Student: The target is bacterial ribosome-binding factor A: MSQGSRRERVADLLRSELSELLTRTVKDPGLGFVTLTRVDLTADLQHARVYYTCIGDQQACQNSAKALERAAPFLRRQIGKRLHLKRIPELRFNFDESIGHHERIQELLDGLGLSAQANQATLNDDDAE

The starting nanobody is: QVQLQESGGGLVQAGGSLRLSCAKSGRSFRIINMGWFRQAPGKEREFVAAIRWNSDSTNYADSVKGRFTILRDKGMNTAYLQMNSLEPEDTAVYYCAAQVGDPDSRDQEVFWGQGTQVTVSS

The predicted pose of the binder on its target:
Amino acid sequence: MSQGSRRERVADLLRSELSELLTRTVKDPGLGFVTLTRVDLTADLQHARVYYTCIGDQQACQNSAKALERAAPFLRRQIGKRLHLKRIPELRFNFDESIGHHERIQELLDGLGLSAQANQATLNDDDAE
Amino acid sequence: QVQLQESGGGLVQAGGSLRLSCAKSGRSFRIINMGWFRQAPGKEREFVAAIRWNSDSTNYADSVKGRFTILRDKGMNTAYLQMNSLEPEDTAVYYCAAQVGDPDSRDQEVFWGQGTQVTVSS
Repeated sequence: MSQGSRRERVADLLRSELSELLTRTVKDPGLGFVTLTRVDLTADLQHARVYYTCIGDQQACQNSAKALERAAPFLRRQIGKRLHLKRIPELRFNFDESIGHHERIQELLDGLGLSAQANQATLNDDDAE
Repeated sequence: QVQLQESGGGLVQAGGSLRLSCAKSGRSFRIINMGWFRQAPGKEREFVAAIRWNSDSTNYADSVKGRFTILRDKGMNTAYLQMNSLEPEDTAVYYCAAQVGDPDSRDQEVFWGQGTQVTVSS
């Protein structure tokens, strides 16, 4: 496996574990309809950009962004405990511009939900390390 | 499989009230958020209201604040949208949405209901 492939696998693992922590553990009242889409790790593995989308009006999405920012230190600590990583990256949450507000609205109008966009996620390889 | 069962729509006079319900089936999936969106003819679908399942926190579109209330019953996996002081501008198809945690992959998915028509006559 190349070095980039290992980085991608760690990024996918982080996305999966962060999604679970947001579901089960974070109880911040500002956190709304948030879905983590991908994680970009720096080459030195010290920083992770965690991309997300949200559903809601502008204020609900802004509240979610603030809730994610508030949760970042806690999530980093929990990731370190859960994954036993030798190096735990700092977390930054960024709205995922690549999925686009337009694409989500188009799917709703066509009767397709976020499940159609999640088809890429359902095709993710299992990490059989 | 997650399915959402919506009910409660219909025709009502301006100033009246309706209560929508949305029940999630598929017991293995955990509800994270539930909410409603609506789409009037010729318009884009817009957010109406949402509730975070574990914290009971709510968010509302400005156009419905003070008139609509979203509630949940955790035991029935059901959200309710109480719509009071209805206006003709509230006429739309209302879609329930549920964000759930997939027990197999730890990923989150959003499922949509079939939609229910709400018509407010003046």

Tutor: All structures and outcomes here are computed predictions rather than measurements, so real binding may differ.

Student: Numbering each chain sequentially, how would N33→S in the binder's CDR1 change its engagement with the target?

Tutor: It is predicted to weaken engagement. Serine is polar like asparagine but shorter. Neither design can be placed reliably on the target, so contacts can't explain the loss. The starting design remains the incumbent, our best so far.

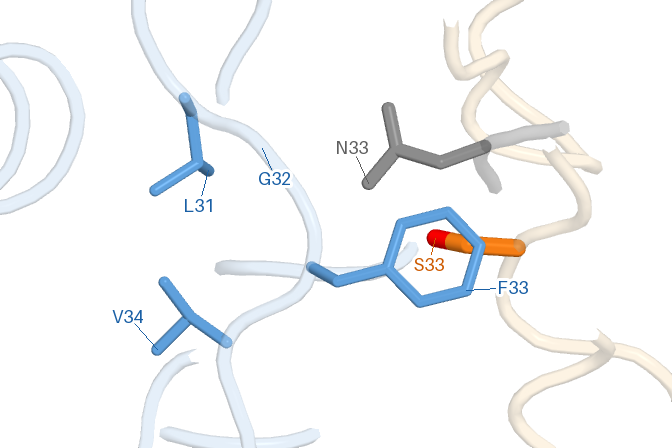
Binder N33→S, with the old side chain gray, the new one orange, and target L31, G32, F33 and V34 blue. Throughout, dashed lines are the polar contacts of just the one model drawn; only those that persist from model to model count as bonds in the text.

Student: Is binding impaired by I32→L in CDR1?

Tutor: No, predicted binding is preserved. The leucine rests against target T23, whereas the isoleucine's placement is uncertain. These similarly sized hydrophobic residues fare about equally, so I32 stays.

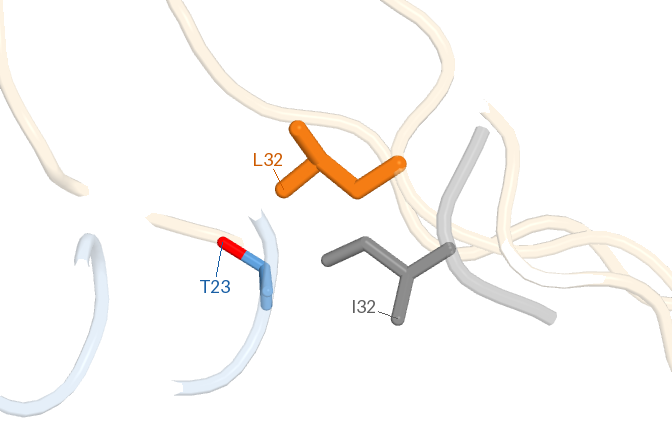
Binder I32→L with target T23.

Student: If we swap in N33→Y together with N59→T in CDR2, does the binder hold on any differently?

Tutor: Yes, it is expected to hold on less well. One substitution adds an aromatic ring and the other a branched alcohol, but no dependable binding geometry emerges to show what either does. Neither is kept.

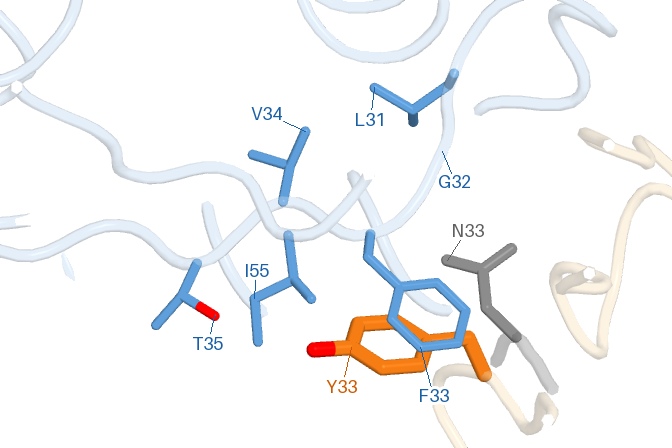
Binder N33→Y with target L31 through T35 and I55.

Student: Does N33→Y alone improve binding, or is it a liability?

Tutor: It's a predicted liability, so tyrosine can hurt without the change at binder position 59. The placement is again too uncertain to say why, and N33 stays.

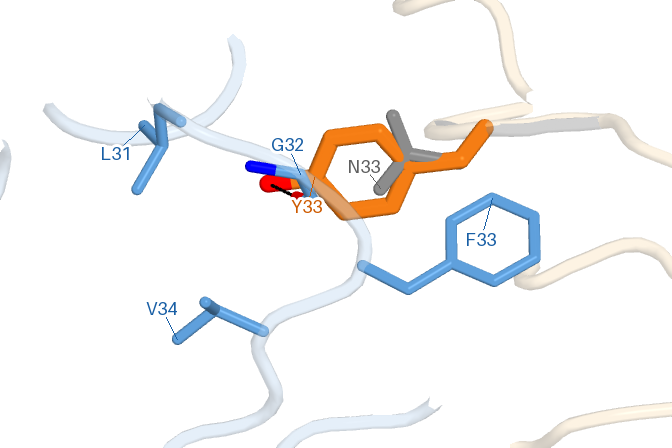
Binder N33→Y with target L31 through V34, the old binder overlaid on the new pose.

Student: Does R30→I in CDR1 make this binder stickier?

Tutor: Yes, stickier in the prediction. The binder now has a defined position, with I30 just grazing the target's helical T23 and R24. Removing a positive charge near target R24 may help, though arginine's original contacts are unknown. This mutant becomes the incumbent.

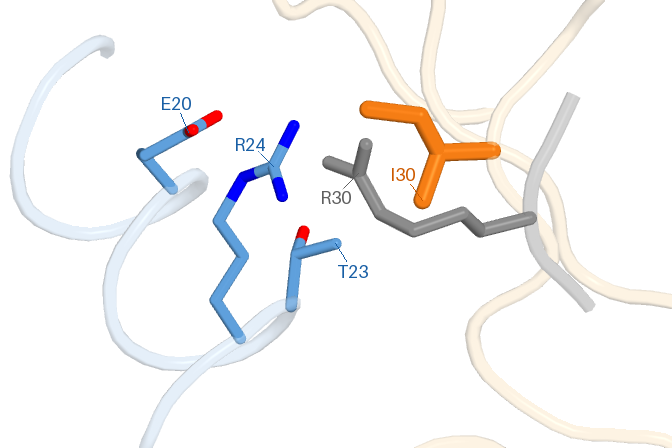
Binder R30→I with target E20, T23 and R24.

Student: How would G101→F in CDR3 change engagement?

Tutor: It strengthens modelled engagement. Glycine has no consistent partner, while phenylalanine lies against S19, E20 and T23 on the target helix. Even polar residues offer carbon surfaces that a ring can cover, which plausibly explains the gain.

The binder also shifts. Its Q108 trades hydrogen bonds to target T23 and the S19 backbone for packing against S19 and bonds to the strand backbone at V34 and L36. Binder R52 loses its bond to the backbone of target V26. F101 is carried forward.

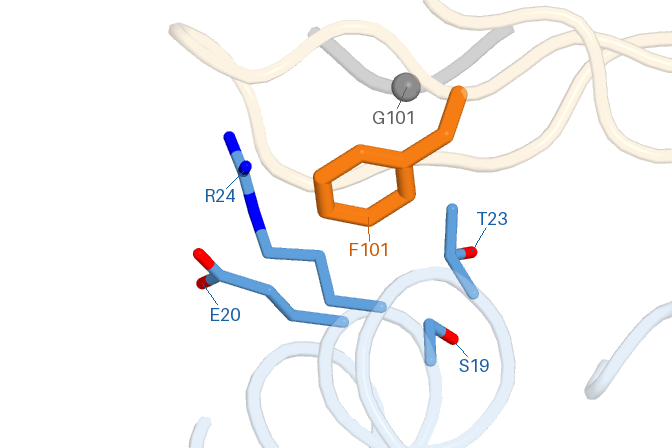
Binder G101→F with target S19, E20, T23 and R24.

Student: Is binding impaired by N33→T on this incumbent?

Tutor: Yes, predicted binding is impaired. Both residues hydrogen-bond to the backbone of target G32 and lean on target F33, so local contacts don't explain it. Binder R106 now approaches target R82, and repulsion between them might contribute. N33 is retained.

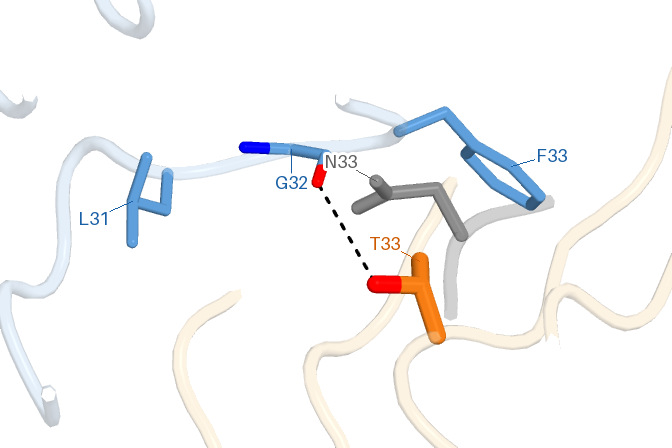
Binder N33→T with target L31, G32 and F33.

Student: With G35→V in CDR1 and E109→Q in CDR3, does the binder hold on any differently?

Tutor: Yes, its predicted hold is far weaker, and it no longer has a reliable placement. In the incumbent, G35 brushes target F33 and E109 has no lasting contact. Valine may crowd a space that suits glycine, but the lost charge could also matter. Both are discarded.

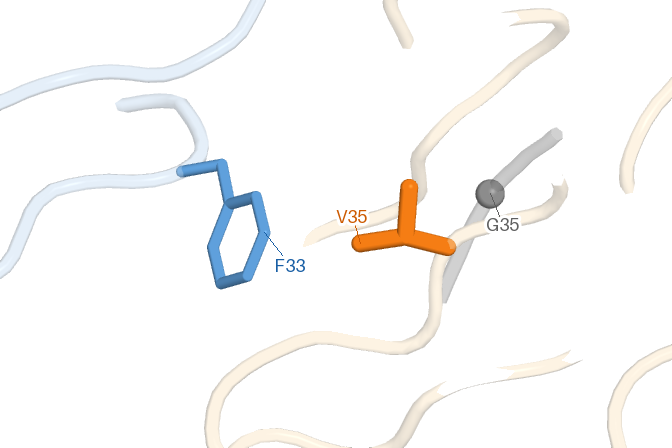
Binder G35→V with target F33.

Student: Does F101→V improve binding, or is it a liability?

Tutor: It's a large predicted liability. Phenylalanine spans target S19, E20 and T23, while valine only skims T23. The binder shifts, bringing its F47 against target A60, but its I30, R106 and Q108 lose their packing on the helix. Valine seems too short to replace the ring, so F101 stays.

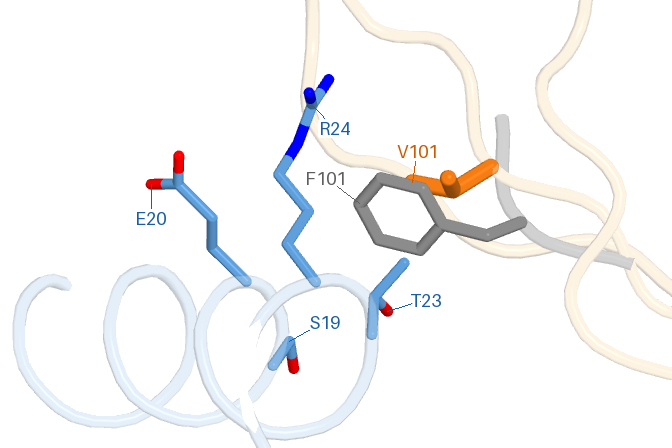
Binder F101→V with target S19, E20, T23 and R24.

Student: Do R52→N in CDR2 and F101→W make the binder stickier?

Tutor: No, it is computed to be far less sticky. Binder R52 bonds to the backbone of target L22 and lies against L31, whereas the shorter asparagine hardly reaches L31. Tryptophan keeps phenylalanine's partners, and binder Q108 gains a bond to target T23, but binder I30, R106 and Q108 again lose helix packing. Lost reach, added bulk or both could be responsible. The incumbent stands.

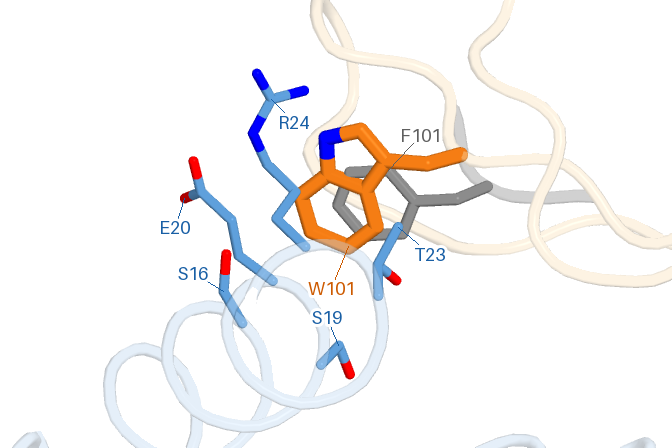
Binder F101→W with target S16, S19, E20, T23 and R24.

Student: How would S57→Q in CDR2 change engagement?

Tutor: It is expected to weaken engagement. Either residue touches P29 in a target loop, but binder Q108 loses its bond to the backbone of target V34. The longer side chain may disturb the fit from a distance, and S57 is kept.

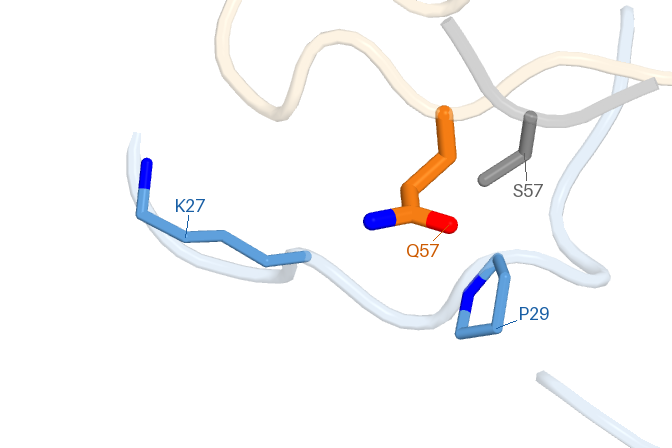
Binder S57→Q with target K27 and P29.

Student: Is binding impaired by S105→T and D107→N in CDR3?

Tutor: Not at all; predicted binding is enhanced. Binder position 105 makes no stable contact either way, while 107 exchanges a salt bridge with target R15 for a hydrogen bond. A neutral amide may be easier to withdraw from water, but the contacts alone don't explain the gain, and neither substitution is isolated. Both join the incumbent.

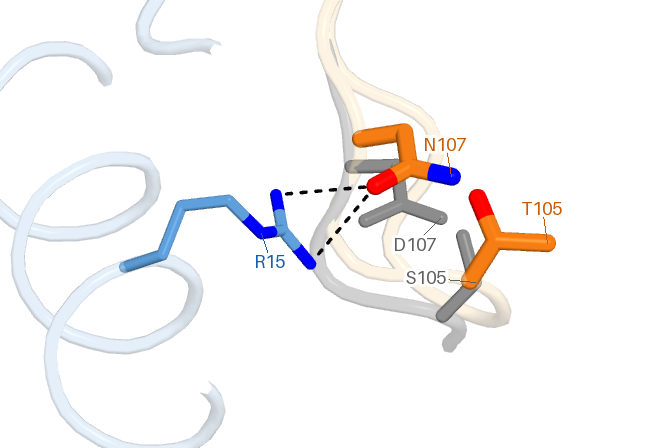
Binder D107→N and S105→T with target R15.

Student: If we swap in N54→Y in CDR2, does the binder hold on any differently?

Tutor: Yes, its modelled grip loosens. Asparagine lightly touches target K27, while tyrosine finds no regular partner, so the ring apparently adds bulk without useful packing. N54 stays.

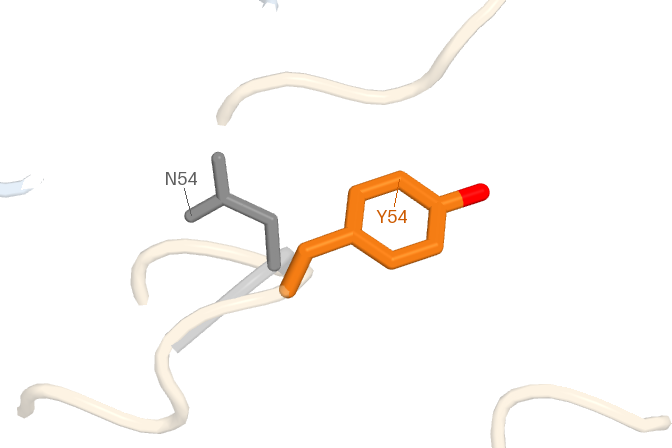
Binder N54→Y, the old binder overlaid on the new pose, with no target residue near enough to draw.

Student: Do R106→G and V110→I in CDR3 improve binding, or are they a liability?

Tutor: They improve predicted binding. Binder position 106 gives up packing on target S16 and E17 and salt bridges to E17 and E20, and instead bonds through its backbone to target R15. Binder I110, like valine, sits against target I55. Glycine's flexibility or isoleucine's extra carbon might outweigh the lost bridges, but their effects can't be separated. Both are carried forward.

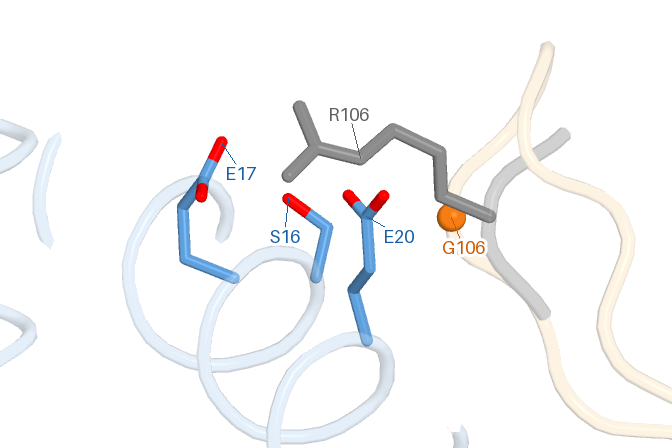
Binder R106→G with target S16, E17 and E20.

Student: Does A50→I in CDR2 make the binder stickier?

Tutor: No, about equally sticky by prediction. Alanine contacts target F33, and the larger isoleucine also reaches G32. The binder shifts, its F37 meeting target F33 and its N59 bonding to the backbone of target P29. These added contacts bring no clear benefit, so A50 remains.

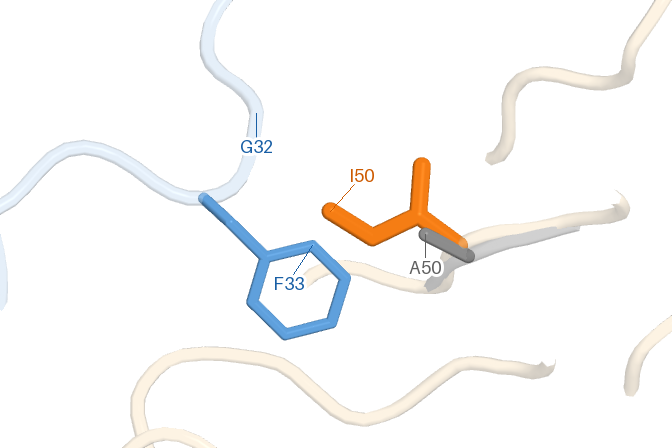
Binder A50→I with target G32 and F33, the old binder overlaid on the new pose.

Student: How would N54→L with G106→S change engagement?

Tutor: Predicted engagement is essentially unchanged. In the current incumbent, N54 bonds to the backbone of target T23; leucine instead rests against target R24, T25 and K27, and binder S55 also meets K27. Binder S106 keeps the backbone bond to target R15 and adds contact with S16. New packing may offset the lost bond. Neither substitution is adopted.

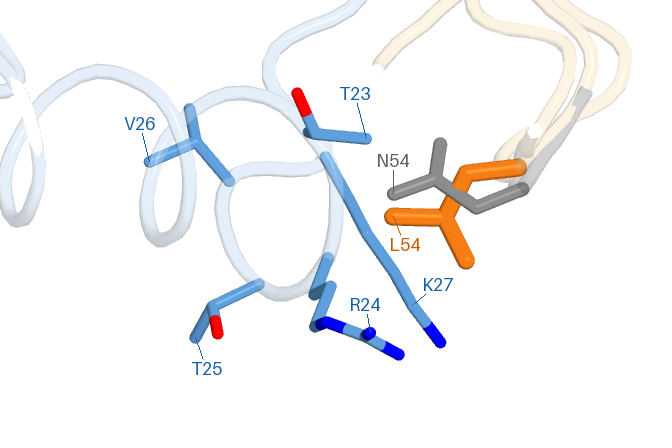
Binder N54→L with target T23 through K27.

Student: Which design is best overall?

Tutor: The incumbent carrying R30→I, G101→F, S105→T, R106→G, D107→N and V110→I, which is predicted to bind far better than the start. Its sequence is: QVQLQESGGGLVQAGGSLRLSCAKSGRSFIIINMGWFRQAPGKEREFVAAIRWNSDSTNYADSVKGRFTILRDKGMNTAYLQMNSLEPEDTAVYYCAAQVFDPDTGNQEIFWGQGTQVTVSS

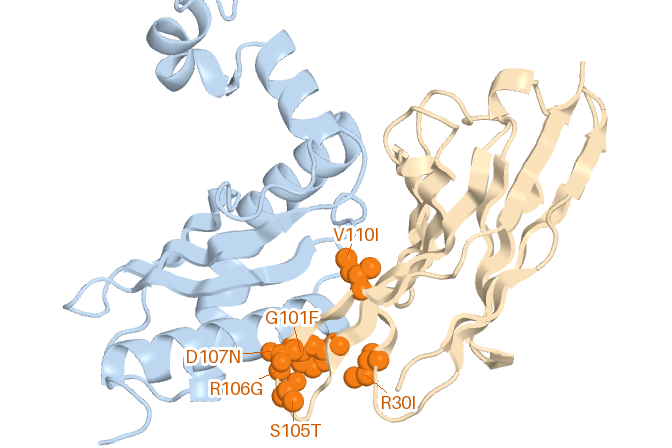
The final complex, with the target pale blue, the binder pale orange, and side chains that differ from the start as orange spheres.

Student: What does this target want from a binder?

Tutor: The predictions favor hydrophobic cover for the target helix: phenylalanine at binder position 101 across S19, E20 and T23, with binder I30 and I32 beside T23. Target F33 is surrounded by binder N33, A50, A97 and Q99, and target I55 by the hydrophobic binder residues F37, I110 and W112.

They also favor polar side chains that reach the target's backbone: binder N33 to G32, the long R52 to L22, Q99 to V34, and Q108 to V34 and L36. Near target R15, the neutral binder residues G106 and N107 are favored, though each arrives with a companion substitution.

The predictions argue against valine at binder position 101, serine, threonine or tyrosine at 33, tyrosine at 54 and glutamine at 57. They strongly disfavor the pairs G35→V with E109→Q and R52→N with F101→W. Salt bridges and extra contacts alone don't guarantee better predicted binding here.